What moves the predictions for a 94-residue minibinder against a HigA family antidote protein

Target (addiction module antidote protein, HigA family, from Chloroflexota; possibly one domain of it): MVDRKQTRTYPYCPDYATPPGYVLQDHIEAKGLTPVEFARKHSLATELIEGVIAGSAPIDEELAAIFGSEFSLEASFWLRAEADYRRRLEQKATNAAAD
Starting minibinder: SINNLSPREIAEIILGDPELSEALSRFMSDPESPEDIDRLLELFKRHPELRQYAEALATYKANIGGSEEERKIAKAGFRTLQFLYEMVPSFKNQ

The two are predicted to dock like this:
């Protein structure tokens, strides 16, 4: 999306389901860590953290608690973001199945 | 300060406050406007359910003019507000 002064005749409306892992990645980076370093700090598999960032692994209650302990965003934020992401994915699947 | 509201319930809070809805949209359109940032911060105070988003905005404000490391912190704050904005489907058609 271009910087927001509308110069186009057709509106942008990407129905993009942004995984909550984008929030995680930015917060890990803000701490000066890589995903590998963050995973090691919390005794988590690197592939799990990379999966959350990519949207291929879910944020469950245990991960949300870990993220809430590390960042200012509490566990409830992470679970809400995950629920919204799943809802948007389900809506996309329903739309694709419908004529 | 745990809050278990669903994304739909959060969106309903925003849509139920037209001043907040407009302030969030203005912020997303011009995120470096000090007046729009301060307005949105003030309006968040009406809604304890949105405290974490208010904190994200305060973090963004405090860090957008800073060093490279502070700008990473600001980016994280902005991303959090982008998620709030995206929970409100009607904004996507603007």
């Amino acid at each position: 999306m271009v910087d927001r002064k509308q110069t186009r005749t057709y509106p942008y409306c990407p129905d993009y389901a942004t995984p909550p892992g984008y929030v995680l990645q930015d917060h890990i980076e803000a701490k000066g860590l890589t995903p590998v370093e963050f995973a090691r700090k919390h005794s988590l598999a690197t592939e799990l953290i990379e999966g959350v960032i990519a949207g291929s692994a879910p944020i469950d209650e245990e991960l949300a608690a870990i993220f809430g302990s590390e960042f200012s965003l509490e566990a409830s934020f992470w679970l809400r973001a995950e629920a919204d992401y799943r809802r948007r994915l389900e809506q996309k699947a329903t739309n694709a199945a419908a004529d | 300060s745990i809050n278990n509201l669903s994304p739909r319930e959060i969106a309903e809070i925003i849509l139920g406050d037209p001043e907040l809805s407009e302030a969030l949209s203005r912020f997303m359109s011009d995120p470096e406007s000090p007046e729009d940032i301060d307005r949105l911060l003030e309006l968040f105070k009406r809604h304890p359910e949105l405290r974490q988003y208010a904190e994200a905005l305060a973090t963004y404000k405090a860090n957008i003019g800073g060093s490279e490391e502070e700008r990473k912190i600001a980016k994280a704050g902005f991303r959090t507000l982008q998620f709030l904005y995206e929970m409100v489907p009607s904004f996507k058609n603007q």

The site first. The starting binder lay mostly along its long last helix, helix 5. There, the binder's Lys75 and Arg79 both formed salt bridges with the target's Asp26, Ala76 sat against Asp26 and His27, and Phe83 was buried among Thr18, Pro19, Pro20, Val23 and Ala81. The binder's N-terminal loop and Pro7 met the target's Arg80 region, and Gln52 and Tyr53 on helix 4 covered Leu73, Glu74 and Phe77. Everything below about structure or binding was computed, not measured, so read each "effect" as a model's forecast. Each variant was built on the current lead, meaning the best design up to that point.

The first variant carried N4T and A76Y. Asn4, in the N-terminal loop, only grazed the target's Ser76, while Ala76 on helix 5 rested on Asp26 and His27. The short version for N4T plus A76Y: likely far worse binding, so the start remained the current lead. The model gave no placement it trusted, so there are no new contacts to read. A bulky tyrosine replacing a tiny alanine in a close contact is a plausible cause, though the two mutations weren't separated.

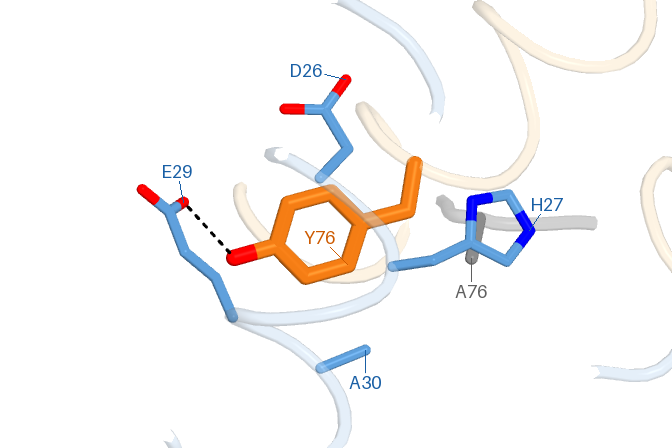
Close-up of A76Y, with the old side chain in gray, the new one in orange and the target's Asp26, His27, Glu29 and Ala30 in blue. Each close-up shows one of several predicted models, with close polar atoms joined by dashes; the text follows the consensus of the predictions, so the two can differ.

Next came K75Y and E86R, both on helix 5. Lys75 packed against and formed a salt bridge with the target's Asp26; Glu86 hydrogen-bonded to Thr18 and paired with Arg88. When K75Y and E86R were introduced, the complex was predicted to be far weaker, and the lead stayed put. Again the binder's position couldn't be modelled with confidence. Charge may be the reason: tyrosine can't replace lysine's positive charge beside Asp26, and an arginine at 86 would bring a second positive charge towards Arg88.

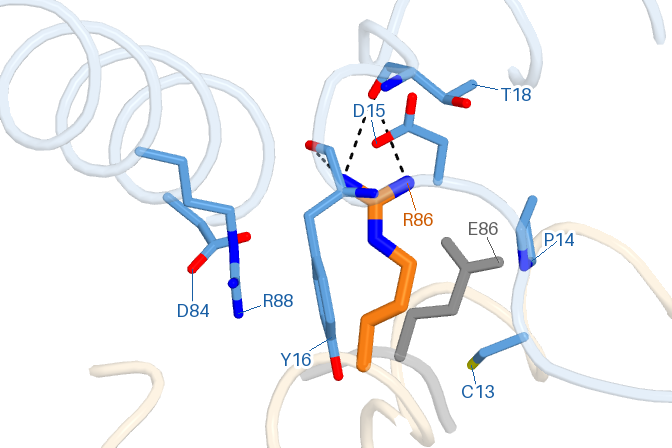
Close-up of E86R, showing the target's Cys13, Pro14, Asp15, Tyr16, Thr18, Asp84 and Arg88.

The third variant combined E55D with A76G. Glu55 on helix 4 had no lasting contact with the target; Ala76 was the same residue against Asp26 and His27 as before. Predicted affinity for the target after E55D and A76G: greatly reduced. The lead was kept, and no reliable pose came out. Glycine removes alanine's small methyl group and tends to loosen helices, which could be enough to disturb this spot, but E55D can't be excluded.

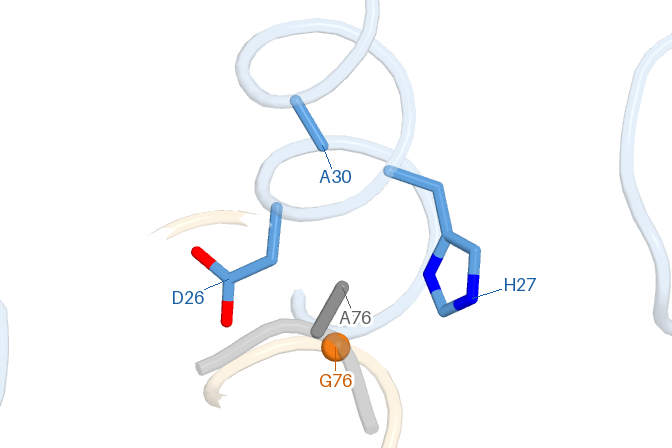
Close-up of A76G, showing the target's Asp26, His27 and Ala30.

Then S1K and K75D. Ser1, at the start of the binder, had no steady partner on the target, whereas Lys75 held its salt bridge to Asp26. The short version for S1K plus K75D: likely far worse binding, with no change of lead. The model couldn't settle on a docked position. The likely problem is aspartate at 75, which would put one negative charge near another.

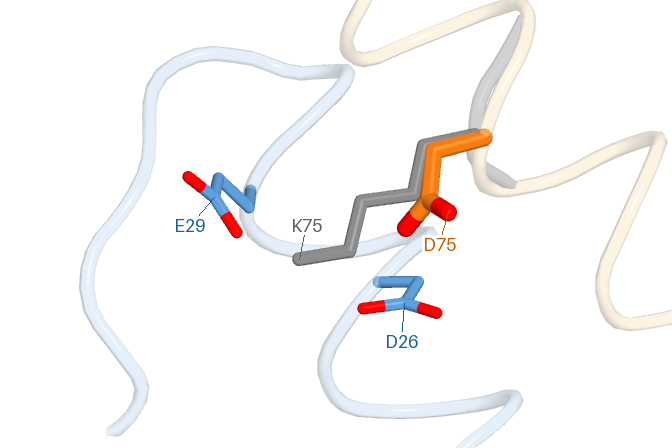
Close-up of K75D, with the variant laid onto the earlier design's pose and the target's Asp26 and Glu29 shown.

The following variant had I73V and F83G, again on helix 5. Ile73 made only marginal contact with the target's Ala30. Phe83 was packed among Thr18, Pro19, Pro20, Val23 and Ala81. When I73V and F83G were introduced, the modelled complex was far weaker, and the lead was not replaced. Val73 kept the same slight touch on Ala30, but Gly83 had no lasting contact at all. Ile10 also lost its packing on Arg80, while Ala76's backbone and Thr80 picked up hydrogen bonds to His27. Losing the large aromatic side chain from a mostly greasy patch probably outweighed those gains.

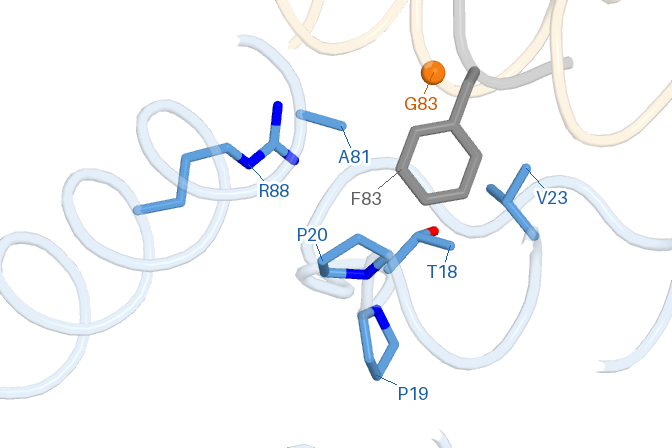
Close-up of F83G, showing the target's Thr18, Pro19, Pro20, Val23, Ala81 and Arg88.

I73M and A76K were tried together next. Ile73 was still only brushing Ala30, and Ala76 was still against Asp26 and His27. Predicted affinity for the target after I73M and A76K: greatly reduced, so the starting design still led. No dependable pose was found. A lysine could in principle pair with Asp26, so opposite charge alone evidently didn't rescue this combination; its extra length at a tight spot may have hurt.

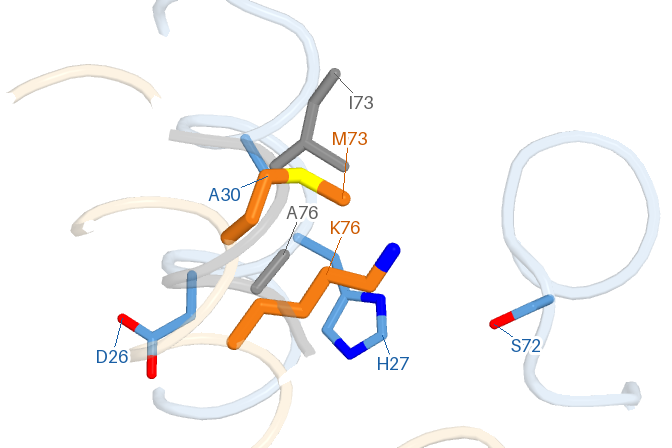
Close-up of A76K and I73M, showing the target's Asp26, His27, Ala30 and Ser72.

P7Y and T80H came next. Pro7, at the start of helix 1, packed on the target's Arg80 and Asp84; Thr80 on helix 5 sat against Leu73 and Phe77. The short version for P7Y plus T80H: likely far worse binding, and the lead held. The model wasn't sure where this binder would sit. Both replacements are bulkier than the originals, so crowding is a fair guess, but nothing here says which one mattered.

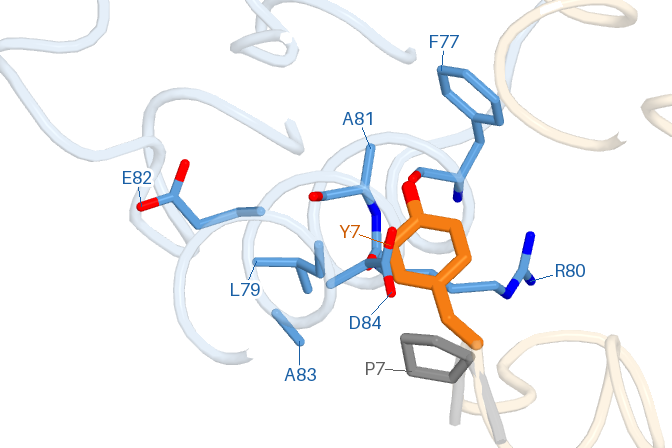
Close-up of P7Y, with the variant laid onto the earlier design's pose and the target's Phe77, Leu79, Arg80, Ala81, Glu82, Ala83 and Asp84 shown.

The next variant held I2T and R79N. Ile2 had no steady contact with the target. Arg79 on helix 5 packed on Tyr22 and Val23 and formed a salt bridge with Asp26. When I2T and R79N were introduced, the complex was predicted to be far weaker, leaving the lead as it was. No trustworthy pose emerged. Asparagine is shorter and uncharged, so it can't make arginine's salt bridge with Asp26, which is the likeliest explanation.

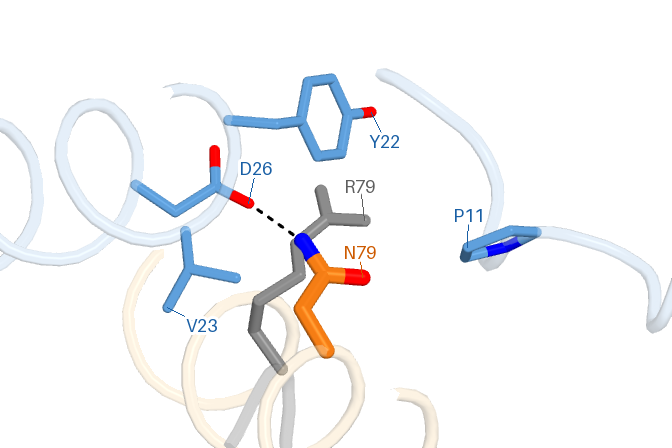
Close-up of R79N, showing the target's Pro11, Tyr22, Val23 and Asp26.

Y85F and E86W were neighbours on helix 5. Tyr85 had no steady target contact, while Glu86 hydrogen-bonded to Thr18 and formed a salt bridge with Arg88. Predicted affinity for the target after Y85F and E86W: improved, and this variant became the current lead. The binder shifted somewhat. Phe85 now lightly touched Pro11, Trp86 packed on Cys13, Pro14 and Thr18, its backbone hydrogen-bonded to Arg88, and Arg79 gained packing on Asp26. The broad tryptophan probably suited this surface, though credit has to be shared with Y85F.

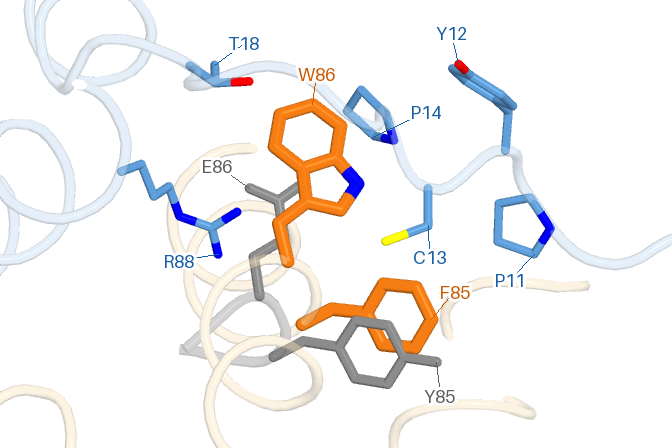
Close-up of E86W and Y85F, showing the target's Pro11, Tyr12, Cys13, Pro14, Thr18 and Arg88.

On that new lead, R51K and W86Q were tried. Arg51 on helix 4 had a salt bridge with the target's Glu74; Trp86 had the contacts just described. The short version for R51K plus W86Q: likely no real change, so the lead was kept. The pose shifted, Lys51 had no steady contact, and Gln86 hydrogen-bonded to Thr18 in place of tryptophan's packing. A polar side chain that can hydrogen-bond may be a workable alternative at 86. The pair doesn't show that either original residue was essential.

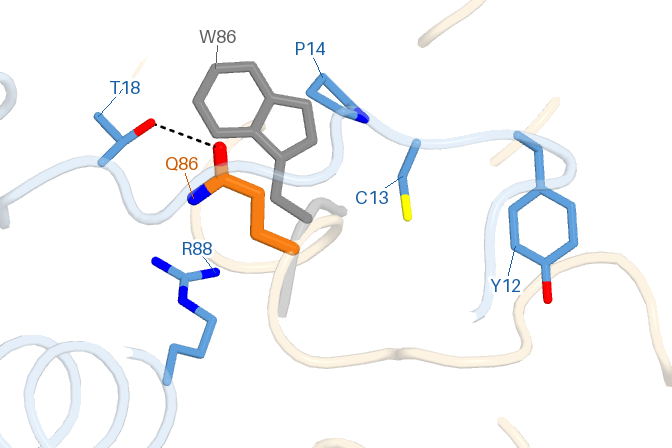
Close-up of W86Q, showing the target's Tyr12, Cys13, Pro14, Thr18 and Arg88.

Then E22K and A76F. Glu22 on helix 2 was away from the target, and Ala76 was on Asp26 and His27. When E22K and A76F were introduced, the modelled complex was far weaker, and the lead stood. The binder adopted a different pose in which neither Lys22 nor Phe76 had a steady target contact. A large phenylalanine probably couldn't be accommodated where alanine had been.

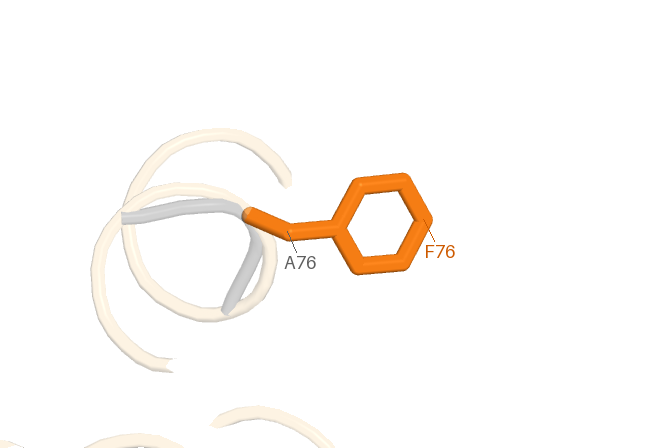
Close-up of A76F, with the old binder laid onto the new pose and no target residue close enough to be drawn.

S6V and E22D followed. Ser6 in the N-terminal loop just met the target's Arg80; Glu22 had no steady contact. Predicted affinity for the target after S6V and E22D: greatly reduced, with the lead unchanged. Val6 did pack on Arg80, but the pose shifted: Leu5 lost its backbone hydrogen bond to Arg80, Pro7 lost its packing on Arg80 and Ala83, and Lys92 came near the like-charged Arg88. Those losses probably outweighed the one new contact.

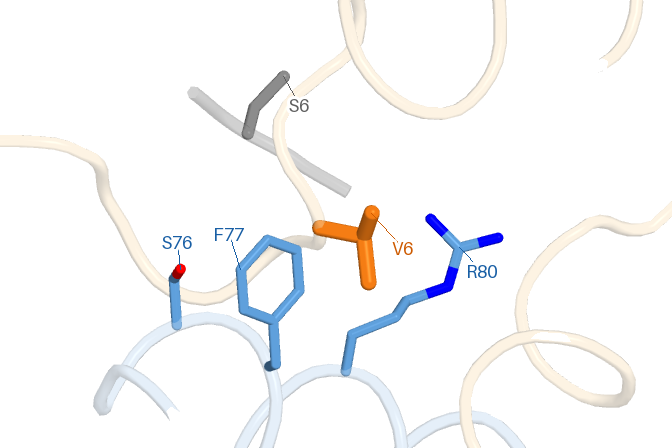
Close-up of S6V, with the old binder laid onto the new pose and the target's Ser76, Phe77 and Arg80 shown.

N4D and S21F were next. Asn4 still had only a slight touch on Ser76, and Ser21 on helix 2 had no steady target contact. The short version for N4D plus S21F: likely better binding, and this became the current lead. Asp4 kept the same slight touch, and Phe21 still had no lasting contact. The contacts don't explain the gain.

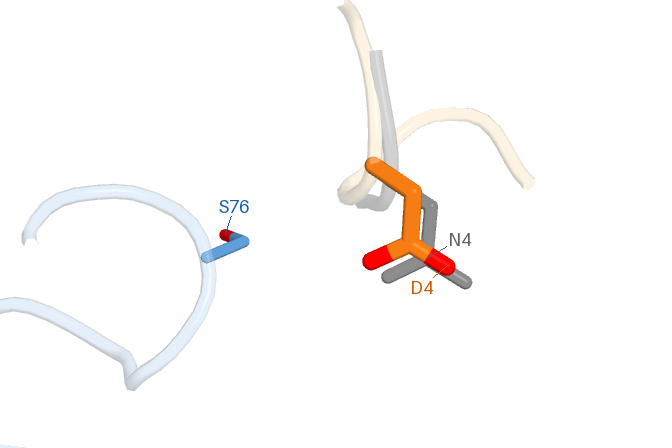
Close-up of N4D, showing the target's Ser76.

F91Y and N93D sat near the C-terminal end. Phe91 packed on the target's Arg87; Asn93 had no steady contact. When F91Y and N93D were introduced, the complex was predicted to be no different, so the lead remained. Tyr91 packed on Asp84 and Arg87 and hydrogen-bonded to Asp84. Met87 also packed on Asp84, and Ser90's backbone hydrogen-bonded to Arg87. Both aromatic residues can cover Arg87, which may be why the swap was tolerated; the extra contacts brought no predicted gain.

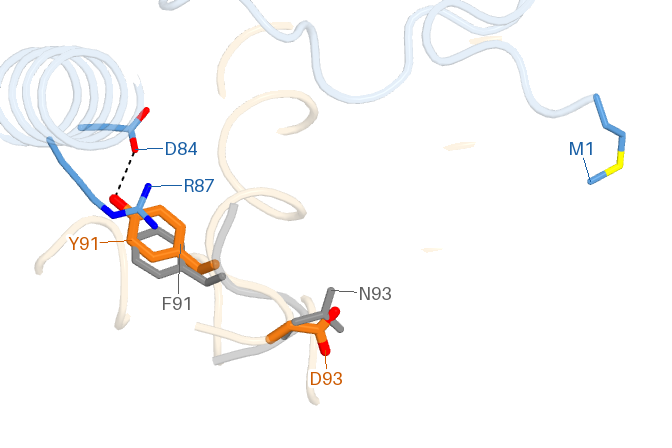
Close-up of F91Y and N93D, showing the target's Met1, Asp84 and Arg87.

R51H and F85Y were then combined. Arg51 had its salt bridge with Glu74, and Phe85 lightly touched Pro11. Predicted affinity for the target after R51H and F85Y: unchanged, and so was the lead. His51 hydrogen-bonded to Glu74, Tyr85 packed on Pro11, and Met87 exchanged its packing on Arg80 for packing on Asp84. Histidine kept a polar link to Glu74 and tyrosine kept an aromatic ring by Pro11, so the chemistry was broadly preserved.

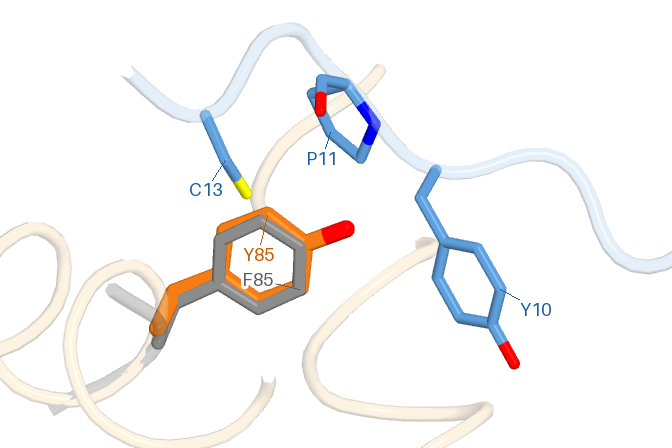
Close-up of F85Y, showing the target's Tyr10, Pro11 and Cys13.

The next variant had Y53T and F85I. Tyr53 on helix 4 packed on the target's Phe77 and hydrogen-bonded to Arg80; Phe85 was beside Pro11. The short version for Y53T plus F85I: likely worse binding, and the lead was retained. Neither new residue had a steady contact, and the pose shifted. Asp4 gained hydrogen bonds to Ser76 and, through its backbone, Arg80, but came near the like-charged Glu74. Asn3 lost its backbone hydrogen bond to Ser76, and Pro7 its packing on Arg80 and Ala83. Removing two aromatic side chains is a likely cause, without saying which counted more.

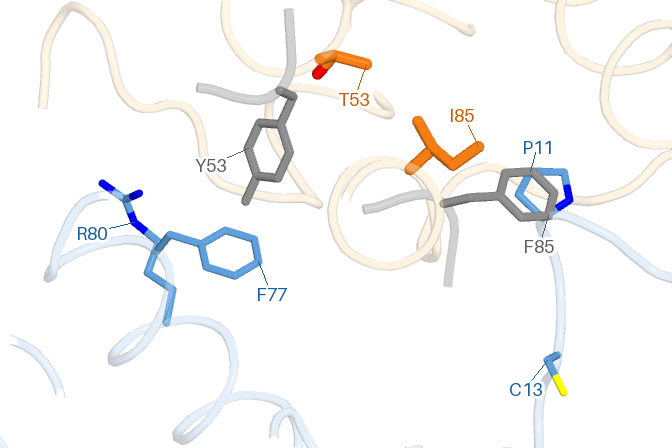
Close-up of F85I and Y53T, showing the target's Pro11, Cys13, Phe77 and Arg80.

L5Q and N93Y came after that. Leu5 in the N-terminal loop hydrogen-bonded to the target's Arg80 through its backbone, and Asn93 had no steady contact. When L5Q and N93Y were introduced, the complex was predicted to be weaker, and the lead stayed. Gln5 kept that backbone hydrogen bond and Tyr93 still had no lasting contact, so the contacts leave the drop unexplained.

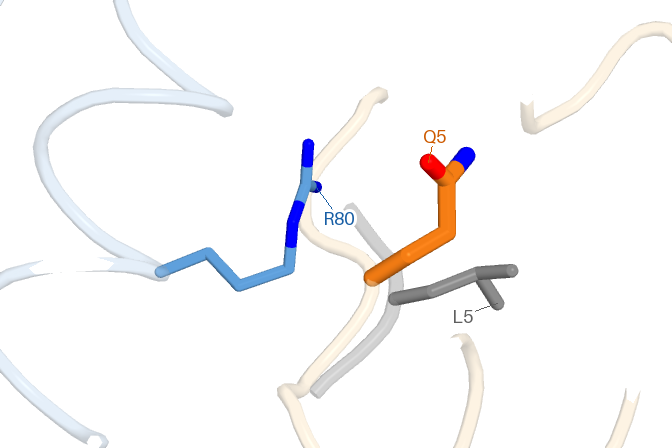
Close-up of L5Q, showing the target's Arg80.

P7E was paired with S29Y. Pro7 packed on the target's Arg80, Ala83 and Asp84, and Ser29 on helix 2 made slight contact with Pro11. Predicted affinity for the target after P7E and S29Y: reduced, with the lead kept. Glu7 still packed on Arg80 and formed a salt bridge with Arg87, but Tyr29 had no steady contact. Gln52 lost a hydrogen bond to Ser76, Ser90 lost one to Arg87, and Met87 traded Arg80 for Asp84. The new salt bridge apparently didn't make up for the losses.

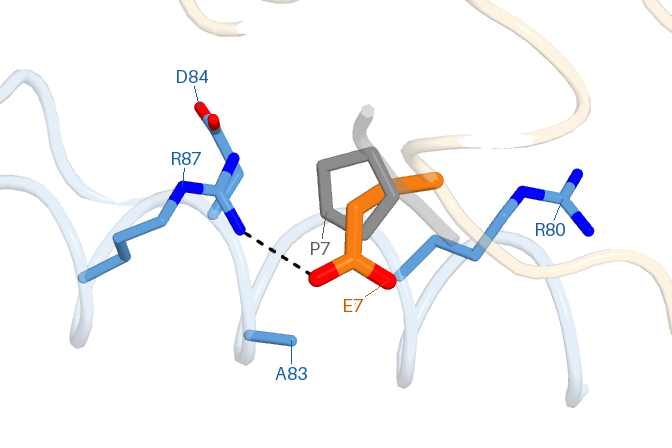
Close-up of P7E, showing the target's Arg80, Ala83, Asp84 and Arg87.

The last variant carried L5A and P89M. Leu5 had its backbone hydrogen bond to the target's Arg80; Pro89 on helix 5 had no steady target contact. The short version for L5A plus P89M: likely better binding, and it became the lead. Ala5 kept the backbone bond, while Met89 packed on Tyr10 and Cys13. Elsewhere, Phe21 now packed on Tyr10, Lys75 added a salt bridge with Glu29, and Asn3's backbone bonded to Arg80, though Trp86's backbone lost its bond to Arg88. Methionine's greasy side chain probably helped by covering Tyr10 and Cys13, but L5A may have contributed.

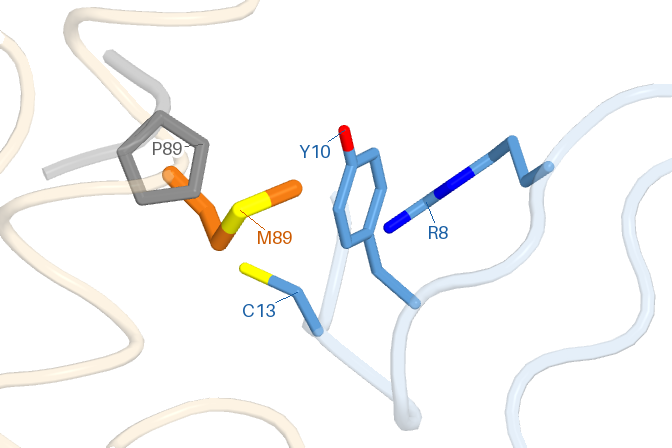
Close-up of P89M, showing the target's Arg8, Tyr10 and Cys13.

That variant was the best overall, ranked far better than the start by prediction and with a confidently modelled interface. It carries N4D, L5A, S21F, Y85F, E86W and P89M.

Final design: SINDASPREIAEIILGDPELFEALSRFMSDPESPEDIDRLLELFKRHPELRQYAEALATYKANIGGSEEERKIAKAGFRTLQFLFWMVMSFKNQ

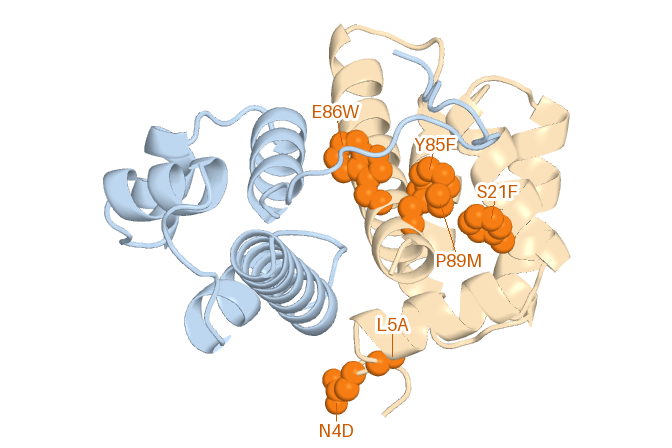
The whole final complex, with the target in pale blue, the binder in pale orange and the side chains that differ from the start as orange spheres.

So what does this target want from a binder? The predictions favor a helix with positive charge facing Asp26: lysine at 75 and arginine at 79. Tyrosine or aspartate at 75, and asparagine at 79, each appeared in a much weaker predicted complex. Between those two, keep alanine at 76. Glycine, lysine, tyrosine and phenylalanine all fared far worse there, though always alongside a second mutation.

Further along the helix, they favor large, greasy side chains. Phenylalanine at 83 fills the patch around Thr18, Pro19, Pro20 and Val23, and glycine there looks like a poor choice. An aromatic residue at 85 suits Pro11, with phenylalanine and tyrosine apparently interchangeable. Tryptophan at 86 and methionine at 89 extend the cover over Cys13, with 86 also reaching Pro14 and Thr18 and 89 reaching Tyr10. Glutamine at 86 may do as well as tryptophan, but avoid arginine near Arg88. At 91, phenylalanine or tyrosine can cover Arg87.

Around Arg80, keep proline at 7, serine at 6 and tyrosine at 53, which also covers Phe77. At position 5 the backbone makes the contact; alanine was in a better variant and glutamine in a worse one, for reasons the contacts don't show. Arginine at 51 pairs with Glu74, but lysine and histidine appeared in variants predicted to be about equal, so it seems less critical. Aspartate at 4 and phenylalanine at 21 arrived together in a better variant, so neither can be credited alone.

The broader lesson is to match charge at Asp26, cover the Tyr10 to Pro20 stretch with greasy bulk, and leave the tight spot at 76 small. Most of these mutations were tested in pairs, so treat the position-by-position advice as good guesses to test one at a time.